# Reshaping a nanobody against a STAS domain

The surface this nanobody covers is a mostly helical patch, with adjoining loops, on a STAS domain-containing protein from Cerasicoccus. Every structure and binding effect here is computed, and nothing has been measured.

Target: MSTEHFTVQDLENGRLILLQGQLHAAACGSMNDDLLAVCEETDGPVTFDLGGVSFVASSFLRTVLTVNRAKARDAGFAIINVQPEVKKVFKMAGLWDALGMSKTN

Starting nanobody: QVQLQESGGGLVQAGGSLRLSCAASGNTFSIDVMGWYRQAPGKEREFVAAIFDGDLTFYADSVKGRFTISRDNAKNTVYLQMNSLKPEDTAVYYCASIDNGYWGQGTQVTVSS

A model of the two together, with the target as the first chain:
Amino acid sequence: MSTEHFTVQDLENGRLILLQGQLHAAACGSMNDDLLAVCEETDGPVTFDLGGVSFVASSFLRTVLTVNRAKARDAGFAIINVQPEVKKVFKMAGLWDALGMSKTN
Amino acid sequence: QVQLQESGGGLVQAGGSLRLSCAASGNTFSIDVMGWYRQAPGKEREFVAAIFDGDLTFYADSVKGRFTISRDNAKNTVYLQMNSLKPEDTAVYYCASIDNGYWGQGTQVTVSS
């Protein structure tokens, strides 16, 4: 599946989701259901690649937490390639260490 | 601009409870995610809890099951109910608007053994 804000790549085990652009509140609202659907139908781990993401609003943090609750304990969830300005948002929200992002970035 | 004012800190014995309040004033309609942080002397400020619009909450592992974050949107106020307090919880507690990066001035919580 491809949308304005993300592309899905099938891996041997799981999926890589390449997000791009500025993920402001409206962008998150338009993509959240599609992202959740991709994550729910994936049998293996899910990785978010934020290399193309230059900005996130707090509503993206909600999306990340929802996916994490669905995937992290069972199949696995990781976030990689986080840009410095986006890292600041995750650290402010207390999620950088809590989501293991210090280990994957 | 948004102003954040913490209250409810104080001295309490281990095993006790405190309820912190954070009143937001000013242009508050854009606030979506509120959080609590704490800083003990000589340590880095650490995340405690966050509350998102729609009552989605997230807690640091060290406080899960003991602390509860909540909000009253009609009063523009966020609360942190702290139960089963330990000496390790001693810190200045800060309220923050995560969306906008605004911080309160902090309120001291001291837990004696």

Numbering runs sequentially along each chain, without antibody conventions. Mutations are always in the binder, and each round is compared with the incumbent, the best design so far.

## CDR2 and its surroundings

Round 1 tries D55Y, where the aspartate has no steady target contact. Would you keep this variant or drop it?

Prediction: Drop it; binding suffers. No reliable pose emerges, and the contacts do not explain why.

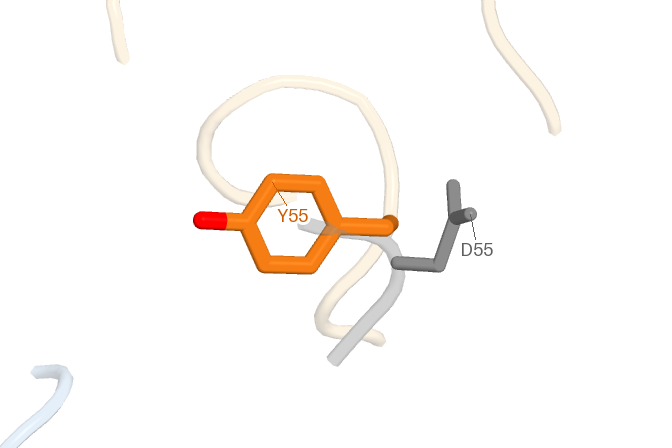
D55Y, with the old side chain gray and the new one orange; target residues, blue in these close-ups, are too distant to appear. Dashes in these pictures mark polar contacts in a single prediction; the description keeps to bonds found in a majority of the models.

Round 2 tries F58M, where the phenylalanine rests against target L65, L95 and A98. Should this be considered a gain-of-binding variant?

Prediction: Yes, it gains binding and becomes the incumbent. Methionine keeps both leucine contacts and gives up target A98. A flexible chain may fit here more easily than a rigid ring.

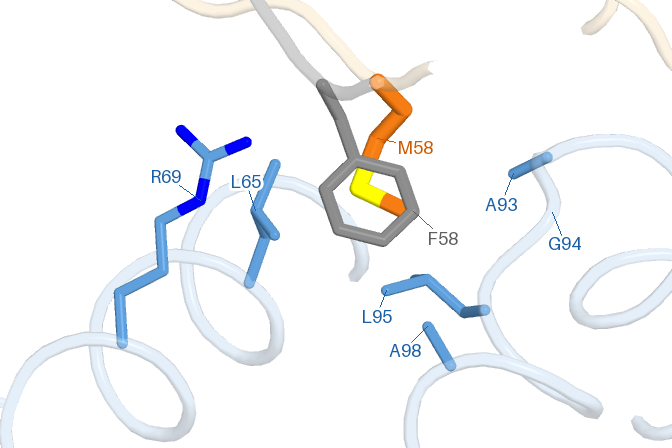
F58M beside target L65, L95 and A98.

Round 3 combines V33L, D55Y and M58N. The valine touches target S58, the aspartate has no steady partner, and the methionine meets target L65 and L95. What is their effect on binding?

Prediction: Positive, strongly so, and all three carry forward. Binder L33 still touches target S58 and binder Y55 has no steady contact, while binder N58 hydrogen-bonds to the backbone of target A93 and G94. Satisfying exposed backbone is a plausible benefit, but no single mutation can take the credit.

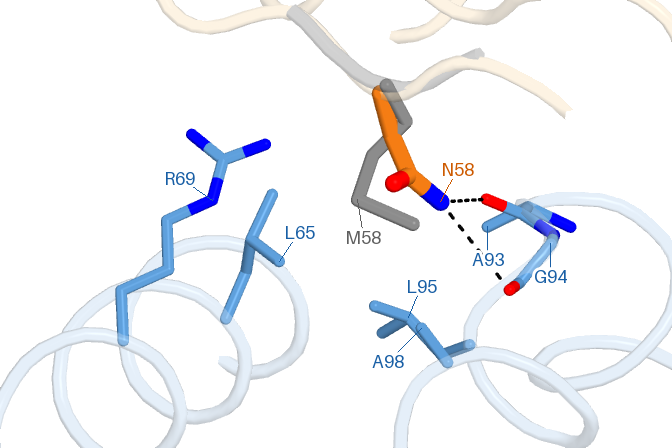
M58N near target A93, G94 and L95.

Round 4 tries D53L, replacing an aspartate that forms a salt bridge with target R62. Keep it or drop it?

Prediction: Drop it; binding suffers badly, with no dependable pose. Leucine cannot pair with arginine's charge and probably puts nonpolar bulk in a polar spot.

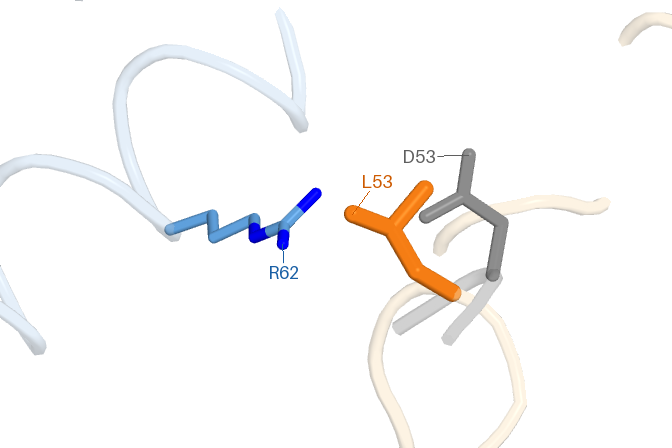
D53L beside target R62.

Round 5 tries L56F, where the leucine lies against target R62 and L65. Is this a gain-of-binding variant?

Prediction: No, it loses much binding. Phenylalanine keeps both partners and neighbors gain contacts, but binder T57 loses its backbone hydrogen bond to target R69. The ring may be too bulky to seat without shifting the loop.

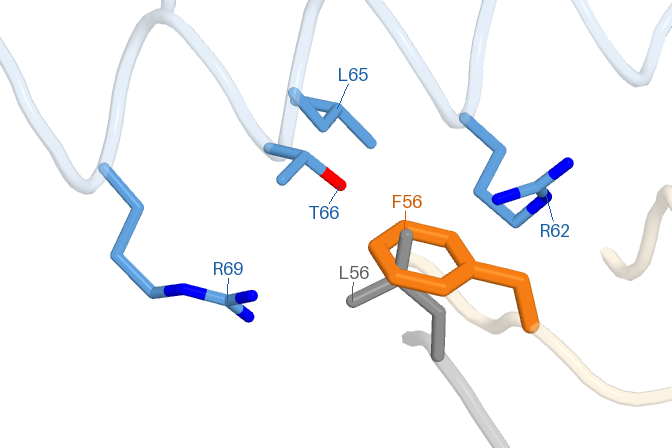
L56F among target R62, L65 and R69.

Round 6 tries F52I, where the phenylalanine touches target L61 and R62. What is the effect on binding?

Prediction: Positive, making this the incumbent. Isoleucine meets target L95 instead. Binder L33 reaches target L61, binder A50 reaches target A93, and binder D32 gains a backbone hydrogen bond to target S58. Binder T57 and D99 lose hydrogen bonds, and binder L56 leaves target L65. The smaller hydrophobic side chain may let the surfaces settle into a better fit.

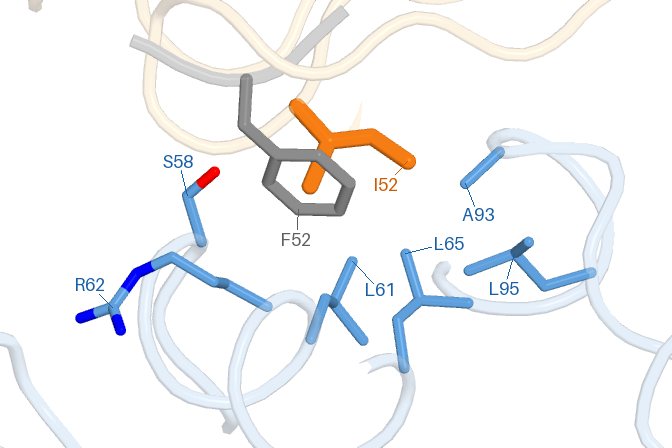
F52I near target L61, R62 and L95.

## CDR1 and the neighboring loops

Round 7 tries D32L, where the aspartate makes a backbone hydrogen bond to target S58. Would you keep it or drop it?

Prediction: Either way; binding hardly shifts, and the incumbent stays. Leucine makes the same bond, which apparently does not need the acidic side chain.

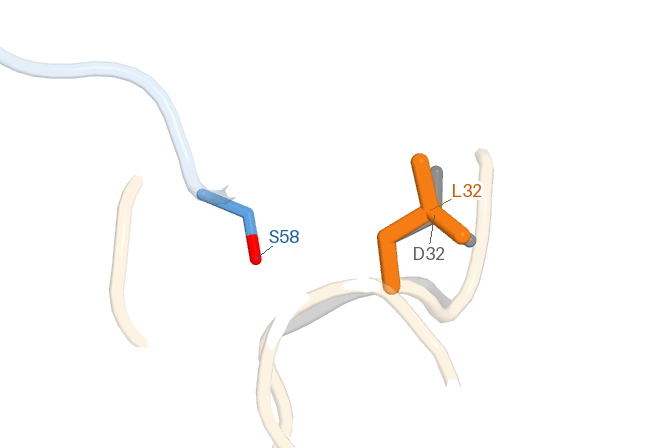
D32L beside target S58.

Round 8 combines D32E, L33V and Y55D. The original residues contact, respectively, target S58 through a backbone bond, target S58 and L61, and target R62. Does this variant gain binding?

Prediction: No, it loses heavily. Binder E32 hydrogen-bonds to target S58 and binder D55 forms a salt bridge with target R62. However, the valine misses target L61, and binder D53 loses its backbone bond and some packing. Those losses may outweigh the new polar contacts.

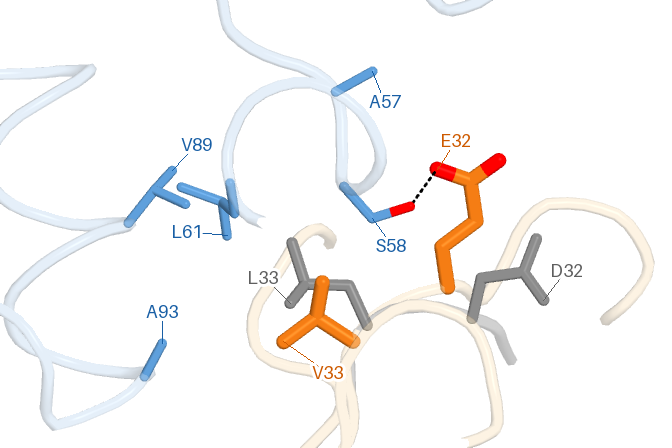
L33V and D32E near target S58 and L61.

Round 9 combines D32N, L56Y and I98T. The aspartate has its backbone bond to target S58, the leucine touches target R62, and the isoleucine covers target V89, M92 and A93. What is the effect?

Prediction: Negative, by a wide margin. Asparagine only grazes target S58, tyrosine adds target L65, and threonine retains only target M92. Thinner hydrophobic cover could contribute, though the three effects cannot be separated.

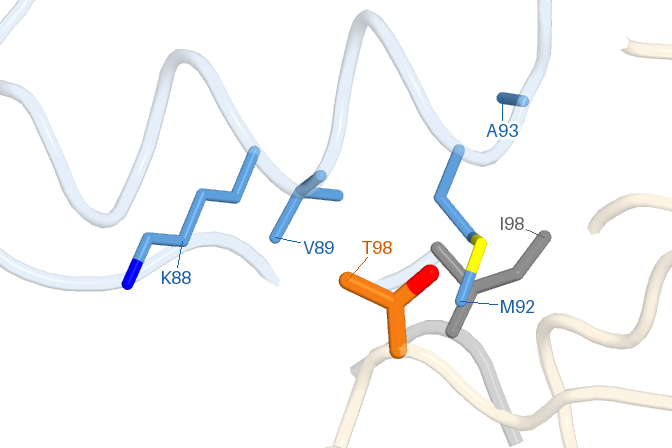
I98T beside target V89, M92 and A93.

## Around target S58 and R62

Round 10 tries D53N. The aspartate now nestles against target S58, S59 and R62, with a backbone bond to the serine at 58 and a salt bridge to the arginine. Keep or drop?

Prediction: Drop it; binding suffers. Asparagine preserves the backbone bond but loses the salt bridge and the target S59 contact. Since its shape is so similar, the missing charge is the likely cause.

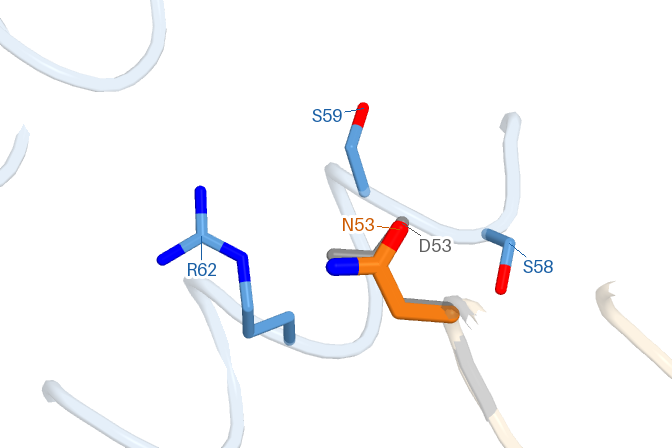
D53N beside target S58, S59 and R62.

Round 11 combines L33V, N58Q and A96D. The leucine touches target S58 and L61, the asparagine bonds to the backbone of target A93 and G94, and the alanine brushes target M92. Should this count as a gain of binding?

Prediction: No, the loss is large. Valine shifts to target A93, glutamine rests on target G94 without the hydrogen bonds, and aspartate still only brushes target M92. Glutamine may be too long for that backbone, although the other mutations could share the blame.

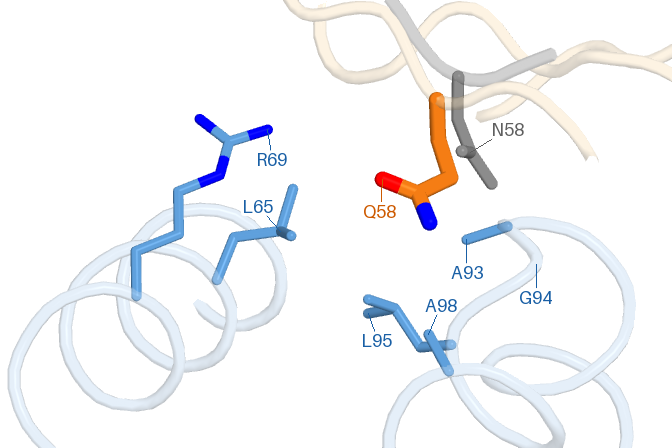
N58Q near target A93 and G94.

Round 12 tries I52N, where the isoleucine sits against target L95. What happens to binding?

Prediction: Negative, sharply, and the pose becomes uncertain. A polar amide probably suits this leucine-lined spot poorly.

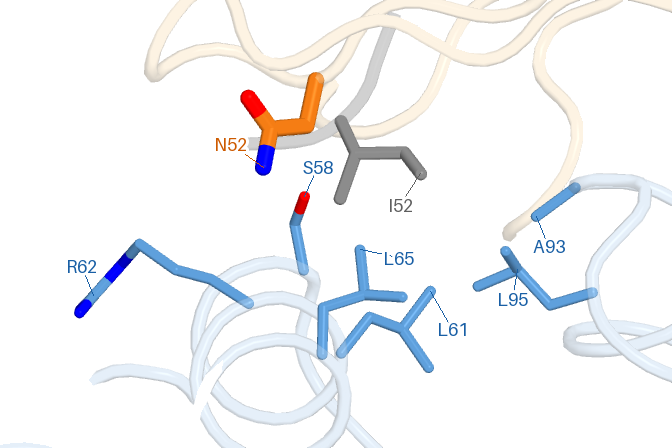
I52N, overlaid on the incumbent's pose, near target L61, L65 and L95.

Round 13 combines D53L, Y55W and N58F. The aspartate engages target S58, S59 and R62, the tyrosine leans on target R62, and the asparagine bonds to the backbone of target A93 and G94. Would you keep this variant?

Prediction: Drop it; binding falls steeply and no trustworthy pose appears. Two side chains that made polar links become hydrophobic. D53L alone is similarly damaging in round 4, so little can be concluded about the other two.

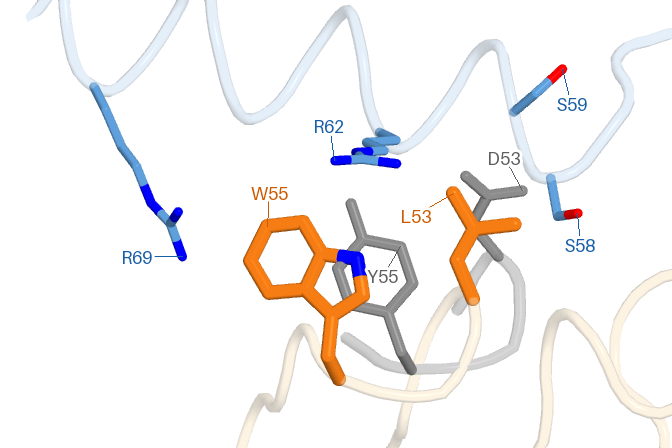
D53L and Y55W near target S58, S59, R62 and R69.

Round 14 combines D32E, L33T and D53N. Both aspartates have backbone bonds to target S58, the second also pairs with target R62, and the leucine touches target S58 and L61. Is this a gain-of-binding variant?

Prediction: No, it loses binding. Binder T33 and D99 gain hydrogen bonds to target S58, but the glutamate has no steady partner and the threonine misses target L61. The salt bridge also disappears, which round 10 suggests could be enough to explain the decline.

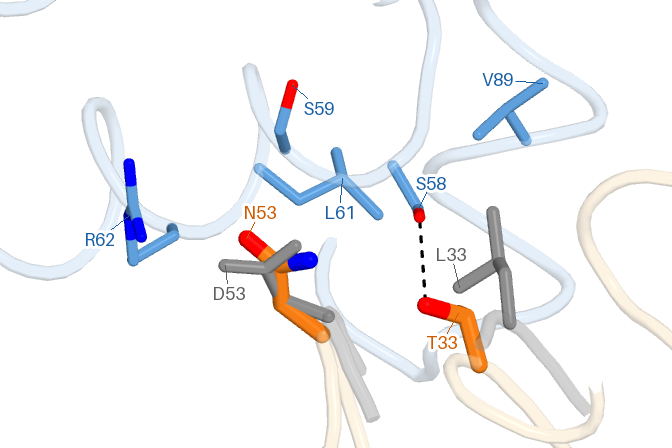
D53N and L33T near target S58, L61 and R62.

## Across the binding loops

Round 15 combines F29S, L33I and G101T. Only the leucine has steady contacts, with target S58 and L61. What is the effect on binding?

Prediction: Negative, markedly. The serine and threonine make no steady contacts, isoleucine misses target L61, and binder D32 and D53 lose their backbone bonds to target S58. Branching near the backbone may limit isoleucine's reach, or the other mutations may alter loop shape.

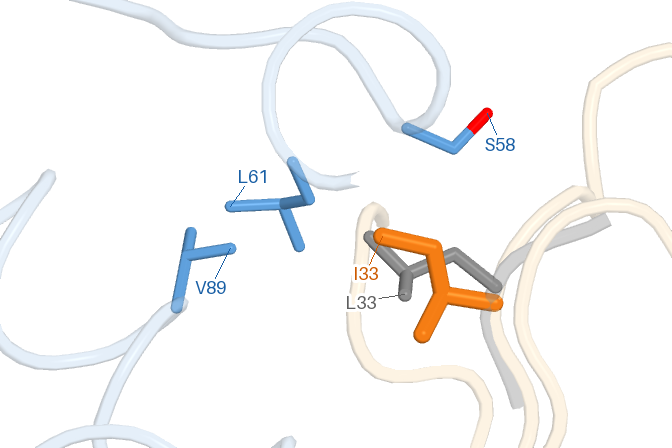
L33I near target S58, L61 and V89.

Round 16 tries Y55D alone, where the tyrosine leans on target R62. Keep it or drop it?

Prediction: Either way; binding is about the same, and the incumbent stays. Aspartate trades packing for a salt bridge with target R62. This points toward the other mutations for the changes in rounds 3 and 8 and, alongside round 1, suggests that binder position 55 depends on context.

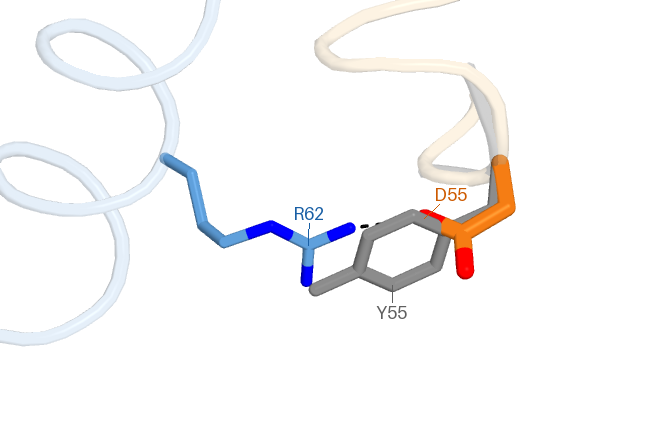
Y55D beside target R62.

Round 17 tries D53G, removing the side chain that packs against target S58 and S59 and pairs with target R62. Does it gain binding?

Prediction: No, it loses binding. Glycine makes only glancing contact with target S58 and R62, and binder D32 and Y55 lose their contacts too. The aspartate seems to steady its neighbors as well as supply charge.

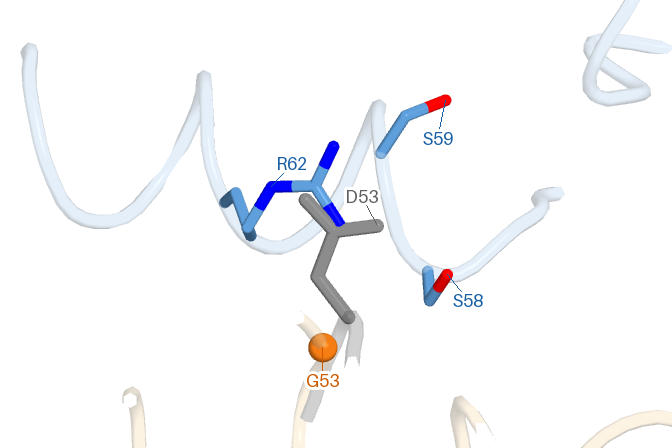
D53G near target S58, S59 and R62.

Round 18 combines L56W, I98L and D99G. The leucine touches target R62, the isoleucine covers target V89, M92 and A93, and the aspartate skims target F55 and V89. What is the effect?

Prediction: Negative, strongly. Tryptophan spreads across target R62, L65 and R69, but binder L98 and G99 both miss target V89, and binder D32 and D53 lose their backbone bonds to target S58. Aromatic bulk may again displace CDR2, though this round does not isolate it.

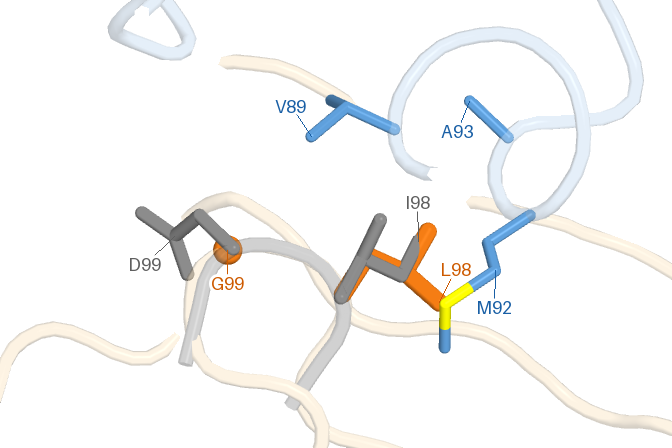
I98L and D99G near target V89, M92 and A93.

## The whole interface

The best design is the round 6 incumbent, carrying V33L, F52I, D55Y and F58N. Its modelled interface is confident, and its predicted binding is far better than the starting nanobody's.

Final nanobody: QVQLQESGGGLVQAGGSLRLSCAASGNTFSIDLMGWYRQAPGKEREFVAAIIDGYLTNYADSVKGRFTISRDNAKNTVYLQMNSLKPEDTAVYYCASIDNGYWGQGTQVTVSS

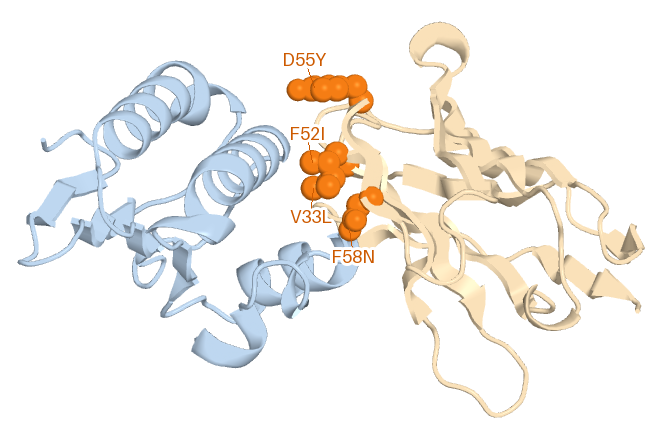
The final complex, with the target pale blue, the binder pale orange and side chains that differ from the start as orange spheres.

What does this target want from a binder? The predictions most clearly favor aspartate at binder 53, pairing with target R62, and a compact hydrophobic isoleucine at binder 52, against target L95. On evidence from combined mutations, they also favor binder L33 reaching target L61, binder N58 bonding to the backbone of target A93 and G94, and binder I98 covering target V89, M92 and A93. Framework residues Y37, F47 and W103, never varied here, surround target M92.

Binder 32 tolerates leucine with its backbone bond intact, and binder 55 accepts tyrosine or aspartate in the final setting. The predictions argue against removing the charge at binder 53, placing a polar amide at binder 52, or swapping binder L56 for an aromatic ring.